The target is a STAS-like domain-containing protein from Aeromonas.

Target sequence: MKKKIAISELIGRNAISMASGNKLYNEMKYLINEDIHLVIDFTGVEYYASPFFNSSFGLLLKDISIERLKSHVTIDAMNDTGRSLLNLVIDNAITFYKNKDTITKIISDHQE

Starting nanobody, numbered sequentially along the chain rather than by an antibody scheme: EVQLVESGGGLVQAGGSLRLSCVASGINFWIFLMAWYRQPPGNERDWVATIFVSYTKYADSVKGRFTVSRDNAKNTLYLQMNSLEPEDTATYYCWDSDDKIWGQGTLVTVSS

A model of the two together, with the target as the first chain:
């Protein structure tokens, strides 16, 4: 099943704070654990910063695989700044939470 | 629907350089795991390089000569090929591991 999360309704125009990120984290963790596909809509969001992404997508990667995150999350209307920050946060979270052997295995498993 | 379009192939003399591009469209919010493969004339498709977020891995035959990179804001994967050899002659394909999608390929011919 799919559920839409309108970021502007959840936190307003500013996707910048840890507190805002934690609100999104709590919604995502619950719904992904229930095997629900999320459409996260950034329409109306004007400002982005790393603390928001670190405390939402970054923190989620502590317990949920990258594969599961990608299969359960679709992002709409995020601008280029948001995408660049999210990608950086995901890279840092992988480095912080996943060990080198796990990363090497992921790459090797997808070479075929 | 995800689509991959490669470009940048052509004829180059041995020792020369080329940069290939692969533009992805219809993707969610990040290019998760992508790779370059190549198919020499009359042969099977061989793995060349993989990029996973910021982590890279290369086939032994291209290490030190080829560099894979990407620009996530433009959803574009690059392959910088230096010190090209006639054995590098092949059709080069971009691979999106998440969606299991190949590009159409771009032909690289290296003359001696």
């Amino acid at each position: 099943m799919k559920k839409k999360i309108a970021i502007s309704e959840l936190i307003g125009r500013n996707a910048i704070s840890m507190a805002s990120g934690n609100k999104l984290y709590n919604e995502m963790k619950y719904l992904i654990n229930e095997d629900i596909h999320l459409v996260i809509d950034f329409t109306g969001v004007e400002y982005y910063a790393s603390p928001f992404f670190n405390s939402s997508f970054g923190l989620l990667l502590k317990d949920i695989s990258i594969e599961r995150l990608k299969s359960h999350v679709t992002i709409d209307a995020m601008n280029d700044t948001g995408r660049s920050l999210l990608n950086l946060v995901i890279d840092n979270a992988i480095t912080f939470y996943k060990n080198k052997d796990t990363i090497t295995k992921i790459i090797s498993d997808h070479q075929e | 629907e995800v689509q991959l379009v490669e470009s940048g192939g052509g004829l180059v003399q041995a020792g020369g350089s080329l940069r290939l591009s692969c533009v992805a469209s219809g993707i969610n919010f990040w290019i998760f795991l992508m790779a370059w493969y190549r198919q020499p004339p009359g042969n099977e498709r061989d793995w060349v390089a993989t990029i996973f977020v910021s982590y890279t891995k290369y086939a032994d035959s291209v290490k030190g000569r080829f560099t894979v990179s990407r620009d996530n804001a433009k959803n574009t994967l690059y392959l910088q090929m230096n010190s090209l050899e006639p054995e590098d002659t092949a059709t080069y394909y971009c691979w999106d591991s998440d969606d299991k999608i190949w590009g159409q390929g771009t032909l690289v011919t290296v003359s001696s």

Every structure and binding outcome here is a computed prediction, and none has been checked by experiment.

Problem: What does Val53→Tyr, in the nanobody's CDR2 loop, do to the starting design?

Solution: The mutation is predicted to improve binding. The starting nanobody cannot be placed reliably on the target, whereas the mutant lays Tyr53 along a target helix, against Asn87, Ile90, Asp91 and Ile94. A long aromatic side chain with a polar tip plausibly suits this mix of greasy and polar residues. The mutant becomes the parent sequence, on which further mutations are made.

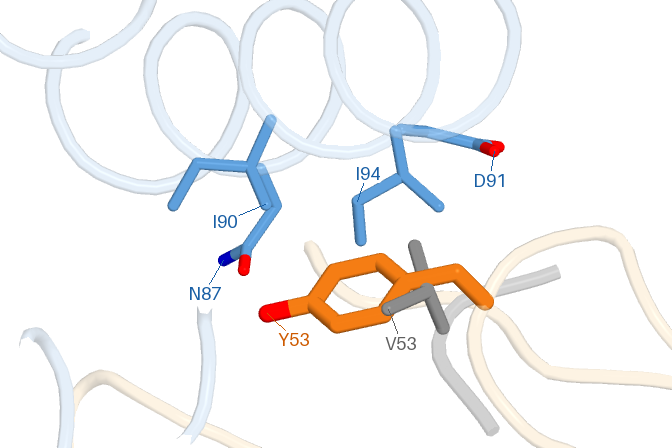
Val53→Tyr beside target Asn87, Ile90, Asp91 and Ile94, with the old side chain in gray, the new one in orange and target residues in blue. Here and below, any dashes link polar atoms that lie close in one sampled model; the text goes by what most predictions agree on, which may be fewer bonds.

Problem: How does Tyr55→Ile, a little further along CDR2, compare?

Solution: It is predicted to impair binding. Tyr55 rests against target Ile103 in the parent sequence, but with isoleucine the model no longer settles on a dependable binding arrangement. Being hydrophobic is apparently not enough here, and Tyr55 stays.

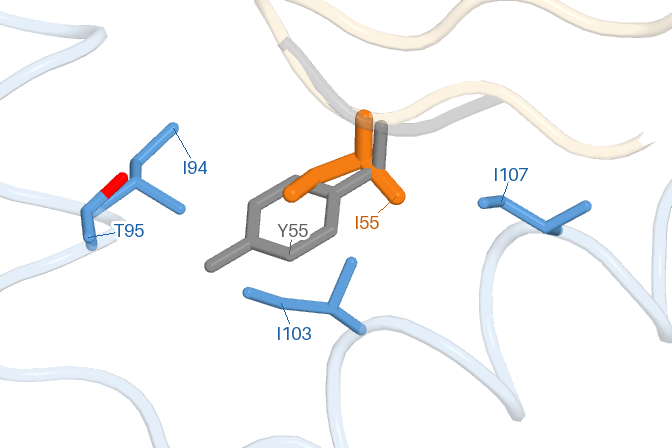
Tyr55→Ile with target Ile94, Thr95, Ile103 and Ile107.

Problem: What happens when the CDR1 ring at position 32 grows, with Phe32→Trp?

Solution: The change is predicted to be neutral. Like phenylalanine, tryptophan touches target Ile66, Glu67, Lys70 and His110, though it gives up Ile106. Nearby, nanobody Trp30 picks up target Val73, and nanobody Ile31 meets target Asn87. The extra bulk seems to redistribute contacts without a net gain, so the parent sequence is unchanged.

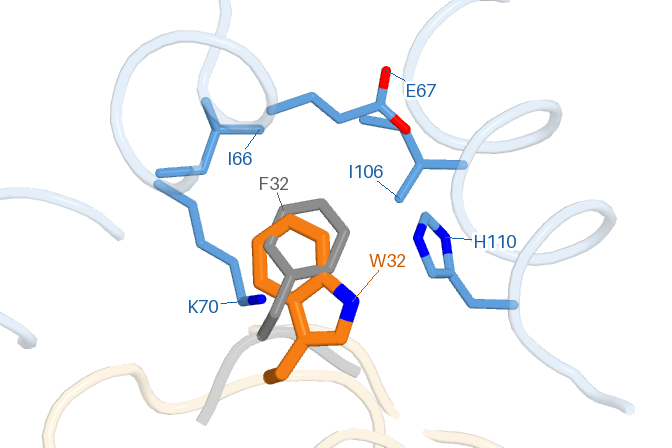
Phe32→Trp with target Ile66, Glu67, Lys70, Ile106 and His110.

Problem: What is the effect of Tyr55→Leu?

Solution: Leucine is predicted to weaken binding. As with isoleucine, a parent that has Tyr55 against target Ile103 gives way to a mutant whose placement is uncertain. The two side chains branch differently yet fare alike, which suggests that the loss of tyrosine is what counts. The mutant is dropped.

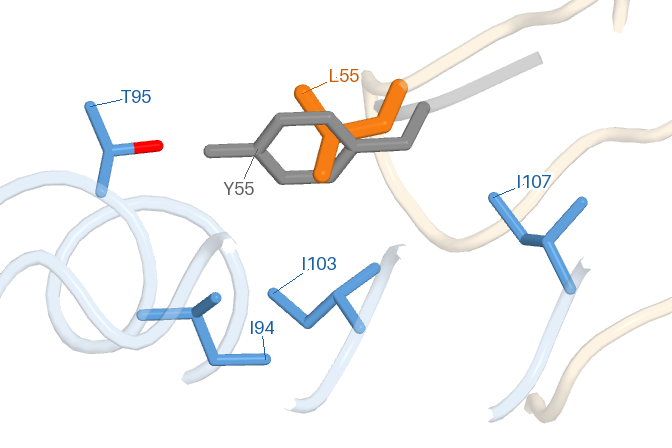
Tyr55→Leu with target Ile94, Thr95, Ile103 and Ile107.

Problem: How does the CDR2 mutation Phe52→Leu fare?

Solution: It is predicted to leave binding about the same. Phe52 lies among target Ile94, Ile103, Ile106 and Ile107, and leucine keeps all but Ile94. Other contacts shift: nanobody Trp30 gains target Val73 and Ile75, while nanobody Phe32 loses target Ile66 and His110. A sizeable aliphatic side chain seems adequate for this greasy patch in this parent, but Phe52 is retained.

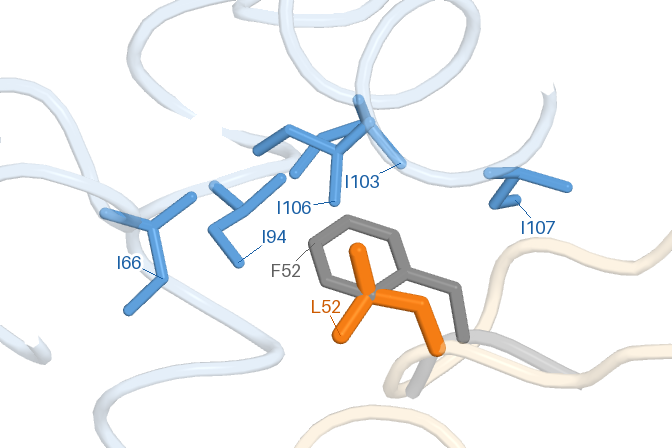
Phe52→Leu with target Ile66, Ile94, Ile103, Ile106 and Ile107.

Problem: What do Phe52→Leu + Tyr55→Ile do together?

Solution: The pair is predicted to be deleterious. Leu52 again misses target Ile94, while Ile55 touches target Lys100, Ile103 and Ile107, a wider spread than Tyr55 has. Those added contacts do not explain the decline. The single mutants point to position 55 as the likelier cause, since Leu52 alone is tolerated and Ile55 alone is not. Neither mutation is kept.

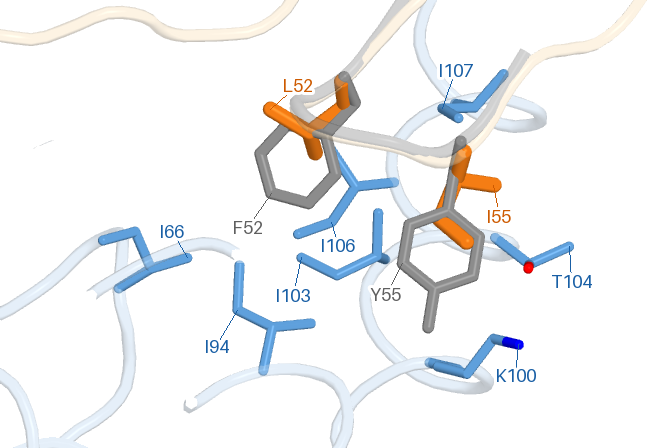
Phe52→Leu + Tyr55→Ile with target Ile66, Ile94, Lys100, Ile103, Ile106 and Ile107.

Problem: What comes of Phe29→Tyr + Leu33→Thr, both in CDR1?

Solution: Together they are predicted to strengthen binding greatly. Phe29 sits against target Ile75, Arg83 and Leu86, whereas Tyr29 forms a backbone-to-backbone hydrogen bond with Ile75, in a target strand. Leu33 touches target Ile107 and His110, but Thr33 only grazes Lys70 and Ile106.

Between them, nanobody Trp30 trades target Lys70 for Val73, Ile75 and Leu86. The loop seems to reseat, putting its largest ring in more hydrophobic surroundings. Neither mutation is tested alone, so the credit cannot be divided, and both enter the parent sequence.

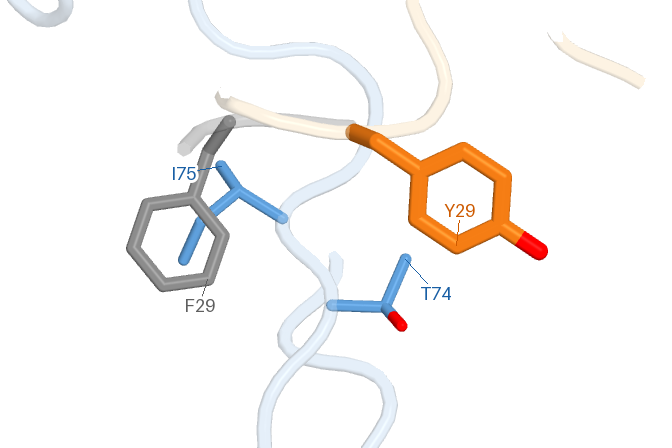
Phe29→Tyr with target Thr74 and Ile75, with the old nanobody laid onto the new pose.

Problem: How does Tyr55→Leu behave in this new parent sequence?

Solution: It is predicted to impair binding severely. Tyr55 now hydrogen-bonds to target Thr95 as well as touching Ile103. Leucine keeps the Ile103 contact but has no hydroxyl to offer Thr95, a likely reason for the loss. A new contact between nanobody Tyr29 and target Met78 does not compensate, and tyrosine remains.

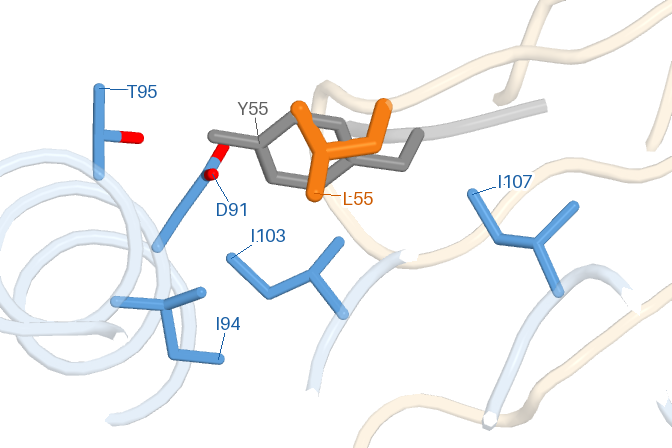
Tyr55→Leu with target Asp91, Ile94, Thr95, Ile103 and Ile107.

Problem: What follows from Phe32→Gly + Phe52→Leu?

Solution: This combination is predicted to be strongly deleterious. Phe32 lies against target Leu69 and Lys70, while glycine merely brushes Lys70. Leu52 keeps target Ile106 and gains Ile107 but loses Ile66 and Ile94. Glycine may make CDR1 too flexible, and leucine may fill its patch less well in this parent, but the double mutant cannot separate these ideas. It is set aside.

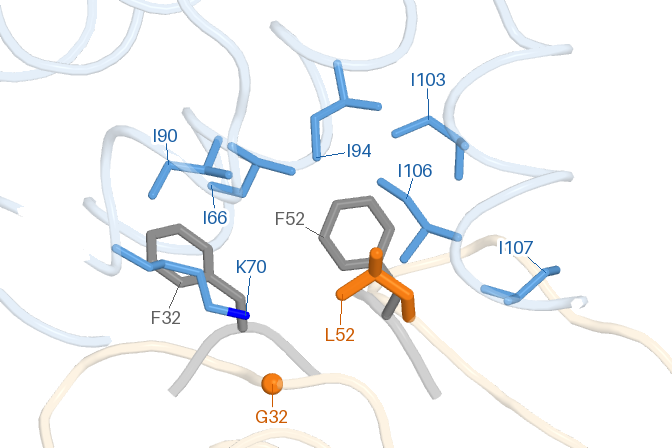
Phe32→Gly + Phe52→Leu with target Ile66, Lys70, Ile90, Ile94, Ile103, Ile106 and Ile107.

Problem: What does the small, polar replacement Tyr53→Ser do?

Solution: Serine is predicted to weaken binding sharply. Tyr53 hydrogen-bonds to target Asn87 and covers Asn87, Ile90, Asp91 and Ile94. Ser53 offers only a hydrogen bond to Asp91, and neighboring nanobody Ser54 loses its own bond to that residue. A hydroxyl without the ring appears to be a poor substitute, so Tyr53 stays.

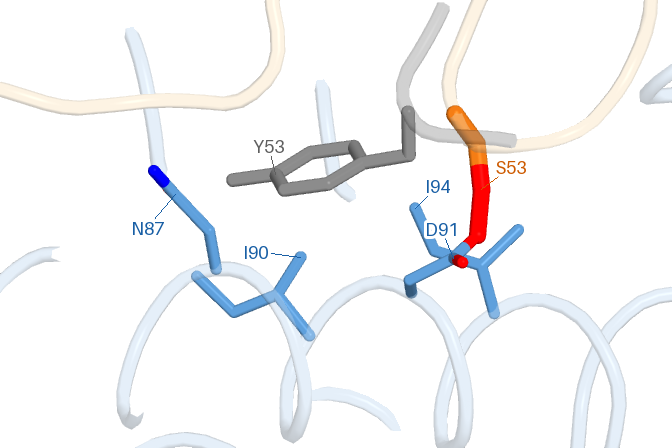
Tyr53→Ser with target Asn87, Ile90, Asp91 and Ile94.

Problem: What is the result of Trp30→Phe in CDR1?

Solution: The predicted effect on binding is neutral. Both rings nestle among target Phe57, Leu69, Val73, Ile75 and Leu86, and phenylalanine also reaches Ile90. Nanobody Tyr29 gains hydrogen bonds with target Met78 and Asn87, while nanobody Phe52 loses target Ile66. This hydrophobic pocket seems to accept either ring, and the parent sequence keeps Trp30.

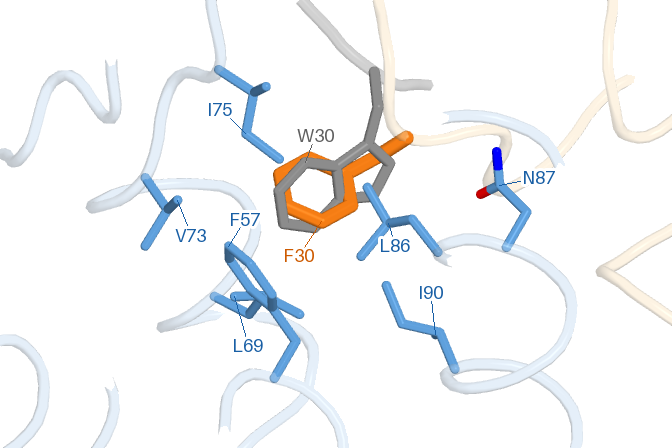
Trp30→Phe with target Phe57, Leu69, Val73, Ile75, Leu86, Asn87 and Ile90.

Problem: How does the nanobody respond to Phe32→Pro?

Solution: Proline is predicted to be beneficial. It gives up the ring's contact with target Leu69 and only skims Lys70, so the gain probably lies elsewhere. The backbone of nanobody Asn28 now hydrogen-bonds to target Arg83, and nanobody Tyr29 touches target Asp76 and bonds to the backbone of Ala77.

Proline restricts the backbone and may hold CDR1 in a useful shape. That would also fit the poor showing of the mutant containing flexible Gly32, although it carries Leu52 too. Pro32 joins the parent sequence.

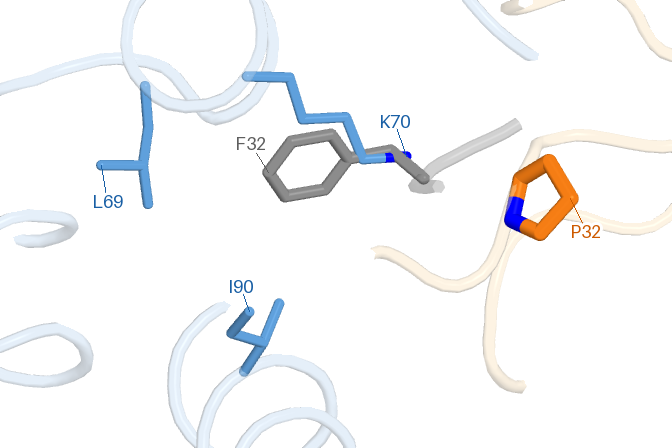
Phe32→Pro with target Leu69, Lys70 and Ile90.

Problem: With Pro32 in place, what does Tyr53→Ser do?

Solution: Again it is predicted to be highly deleterious. Serine bonds to target Asp91 but forfeits tyrosine's hydrogen bond to Asn87 and its cover of the helix. In CDR1, nanobody Asn28 and Tyr29 lose their backbone bonds to target Arg83 and Asn87, respectively. Tyr53 may therefore help seat both loops, and it is retained.

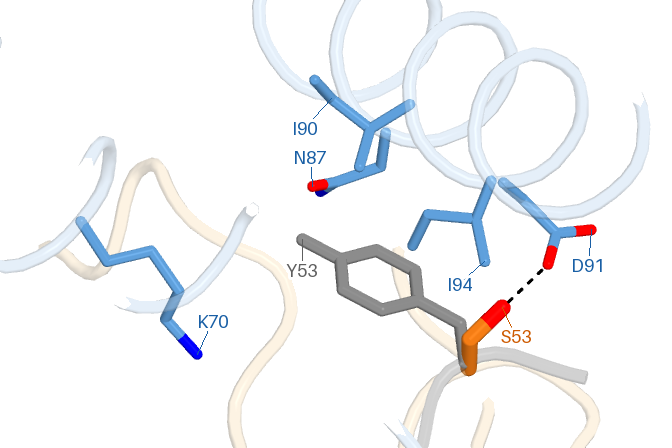
Tyr53→Ser with target Lys70, Asn87, Ile90, Asp91 and Ile94.

Problem: How does Tyr55→Val compare with the parent sequence?

Solution: Valine is predicted to impair binding. It touches target Ile103 and Ile107 but cannot make the hydrogen bond to Thr95. New contacts appear elsewhere, from nanobody Trp47 to target Gln111 and from nanobody Ser97 to target His110, yet the mutant falls short and is discarded. Every aliphatic replacement tried here trails tyrosine, suggesting a need for its ring, its hydroxyl or both.

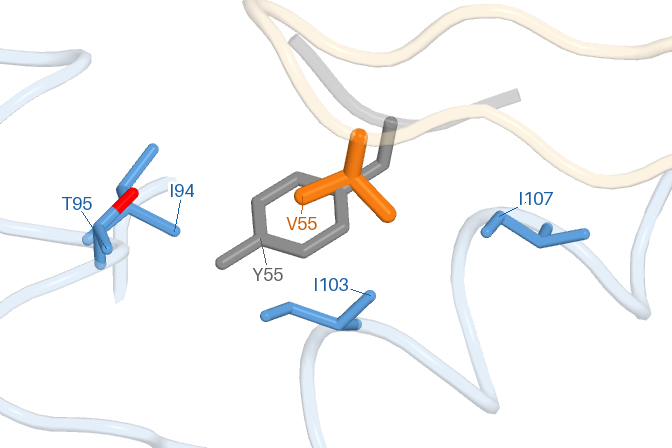
Tyr55→Val with target Ile94, Thr95, Ile103 and Ile107.

Problem: What happens with Ile31→Pro, next to the proline already in CDR1?

Solution: This mutation is predicted to weaken binding considerably. The backbone of Ile31 hydrogen-bonds to target Lys70 and Asn87. Proline keeps the Lys70 bond and still touches Asn87, but that second bond disappears, as might be expected for a residue with no backbone NH. Nanobody Tyr29 and Tyr53 also lose their bonds to target Asn87, so a whole polar network seems to come undone. Ile31 stays.

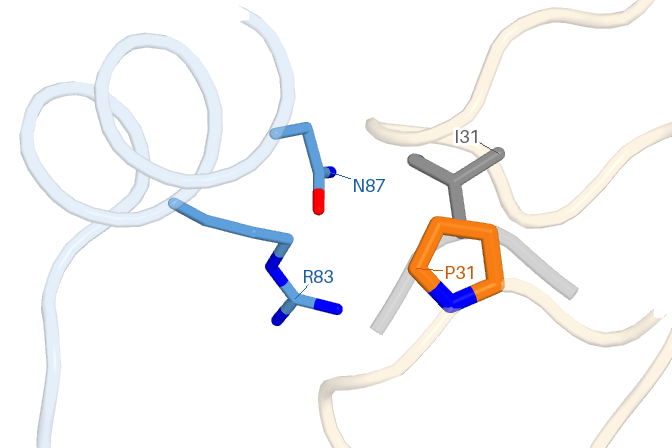
Ile31→Pro with target Arg83 and Asn87.

Problem: What does the branched hydrophobic side chain of Tyr53→Ile bring?

Solution: It is predicted to impair binding heavily. Isoleucine touches target Ile90 and Asp91 but loses Ile94 and all contact with Asn87. Nanobody Tyr29 also slips away from target Ile75 and Asp76. Like the original valine, isoleucine probably lacks the reach and polar tip needed to span this helix. The parent sequence stands.

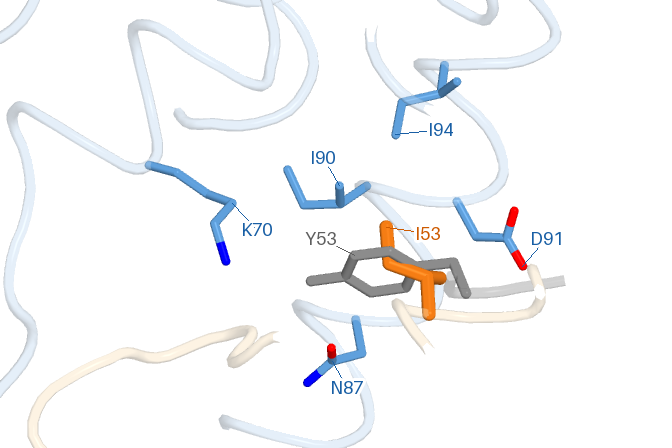
Tyr53→Ile with target Lys70, Asn87, Ile90, Asp91 and Ile94.

Problem: What is the outcome of Phe52→Thr?

Solution: Threonine is predicted to be very deleterious. Phe52 is surrounded by target Ile66, Ile94, Ile106 and Ile107, while the mutant yields no trustworthy binding geometry. Since leucine is tolerated in an earlier parent, the likely trouble is that threonine is too small and polar for a cluster of isoleucines. Phe52 is kept.

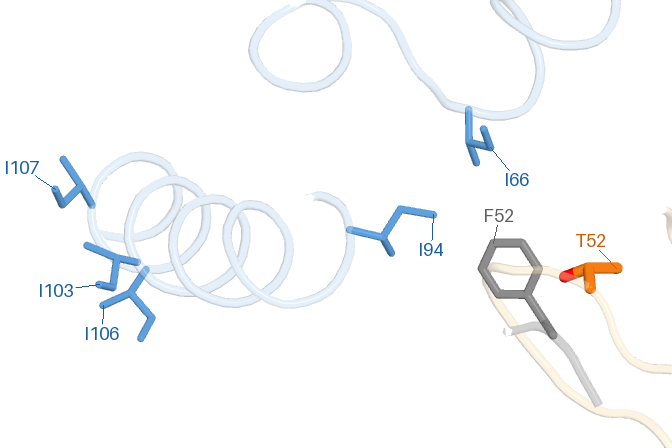
Phe52→Thr with target Ile66, Ile94, Ile103, Ile106 and Ile107.

Problem: How does Tyr53→Leu fare?

Solution: A large weakening of binding is predicted. Leucine touches target Asn87 and Asp91 but misses Ile90 and Ile94, and its side chain cannot hydrogen-bond. Nanobody Asn28 also loses its bond to target Arg83. Serine, isoleucine and leucine each reproduce only part of what tyrosine does, which may be why none matches it. Tyr53 remains.

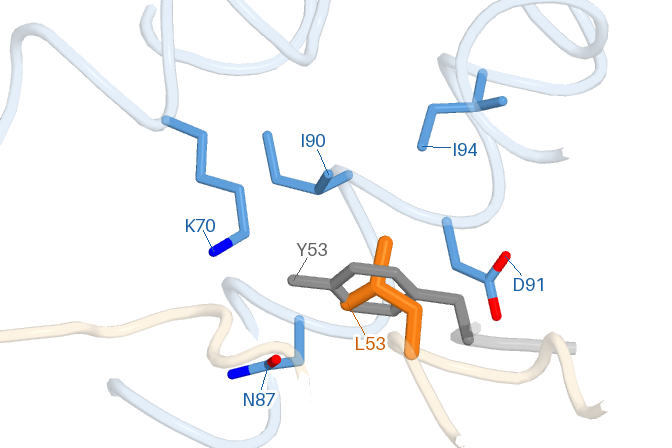
Tyr53→Leu with target Lys70, Asn87, Ile90, Asp91 and Ile94.

Problem: What does Trp30→Phe do in the parent sequence that carries Pro32?

Solution: Here it is predicted to improve binding. Both rings contact target Phe57, Leu69, Lys70, Val73, Ile75, Leu86 and Ile90. Phenylalanine gives up tryptophan's hydrogen bond to the Val73 backbone, and nanobody Tyr29 loses its links to target Asp76 and Ala77, so the contacts do not explain the gain. The smaller ring may fit better once proline shapes the loop, as the same mutation is neutral alongside Phe32. Phe30 is carried forward.

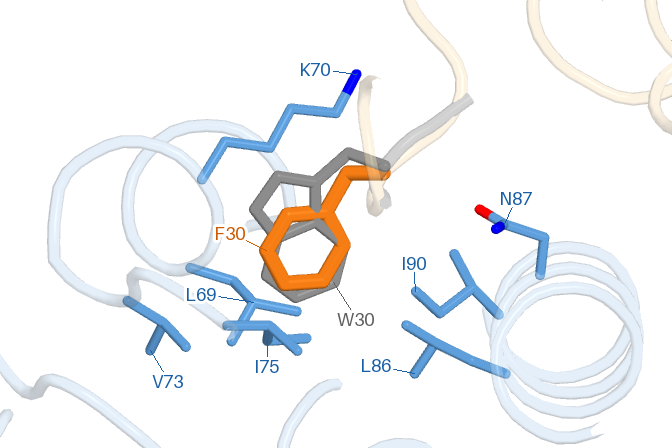
Trp30→Phe with target Leu69, Lys70, Val73, Ile75, Leu86, Asn87 and Ile90.

That mutant is the best design of the run. It carries Phe29→Tyr + Trp30→Phe + Phe32→Pro + Leu33→Thr + Val53→Tyr, has a confidently modelled interface, and is predicted to bind far better than the starting nanobody.

Final sequence: EVQLVESGGGLVQAGGSLRLSCVASGINYFIPTMAWYRQPPGNERDWVATIFYSYTKYADSVKGRFTVSRDNAKNTLYLQMNSLEPEDTATYYCWDSDDKIWGQGTLVTVSS

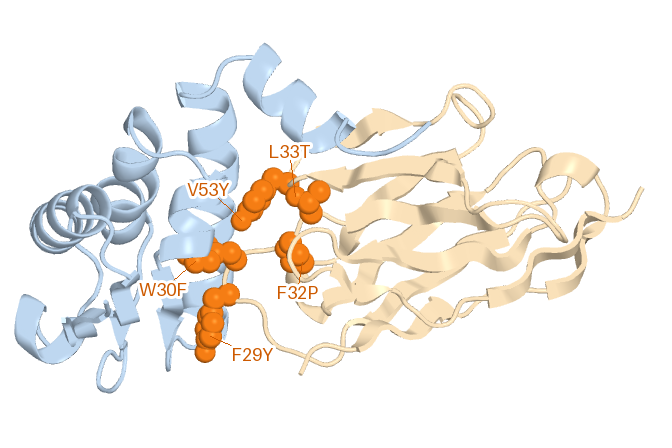
The whole final complex, with the target in pale blue, the nanobody in pale orange and the side chains that differ from the start as orange spheres.

For this target, the predictions favor an interface carried by CDR1 and CDR2, with two hydrophobic anchors. Nanobody position 30 wants an aromatic ring, preferably phenylalanine when Pro32 is present, in the pocket lined by target Phe57, Leu69, Val73, Ile75, Leu86 and Ile90. Position 52 wants a large hydrophobic side chain, with phenylalanine the safest choice, against target Ile66, Ile94 and Ile106.

Around those anchors, the predictions favor tyrosines that combine surface contact with hydrogen bonding. Nanobody Tyr53 spans the target helix from Asn87 to Ile94 and bonds to Asn87, while Tyr55 links target Ile103 and Thr95. Tyr29, adopted together with Thr33, lies against target Ile75, Met78 and Arg83. Proline is favored at nanobody position 32, probably for loop shape, whereas position 31 appears to need a backbone NH for target Asn87. Nanobody Ser54, Lys57 and Asp98 add polar links to target Asp91, Ser108 and Lys70, respectively, though no mutant tests them.

The changes the predictions advise against are aliphatic side chains at nanobody positions 53 and 55, serine at 53, threonine at 52, proline at 31, and glycine at 32 combined with leucine at 52.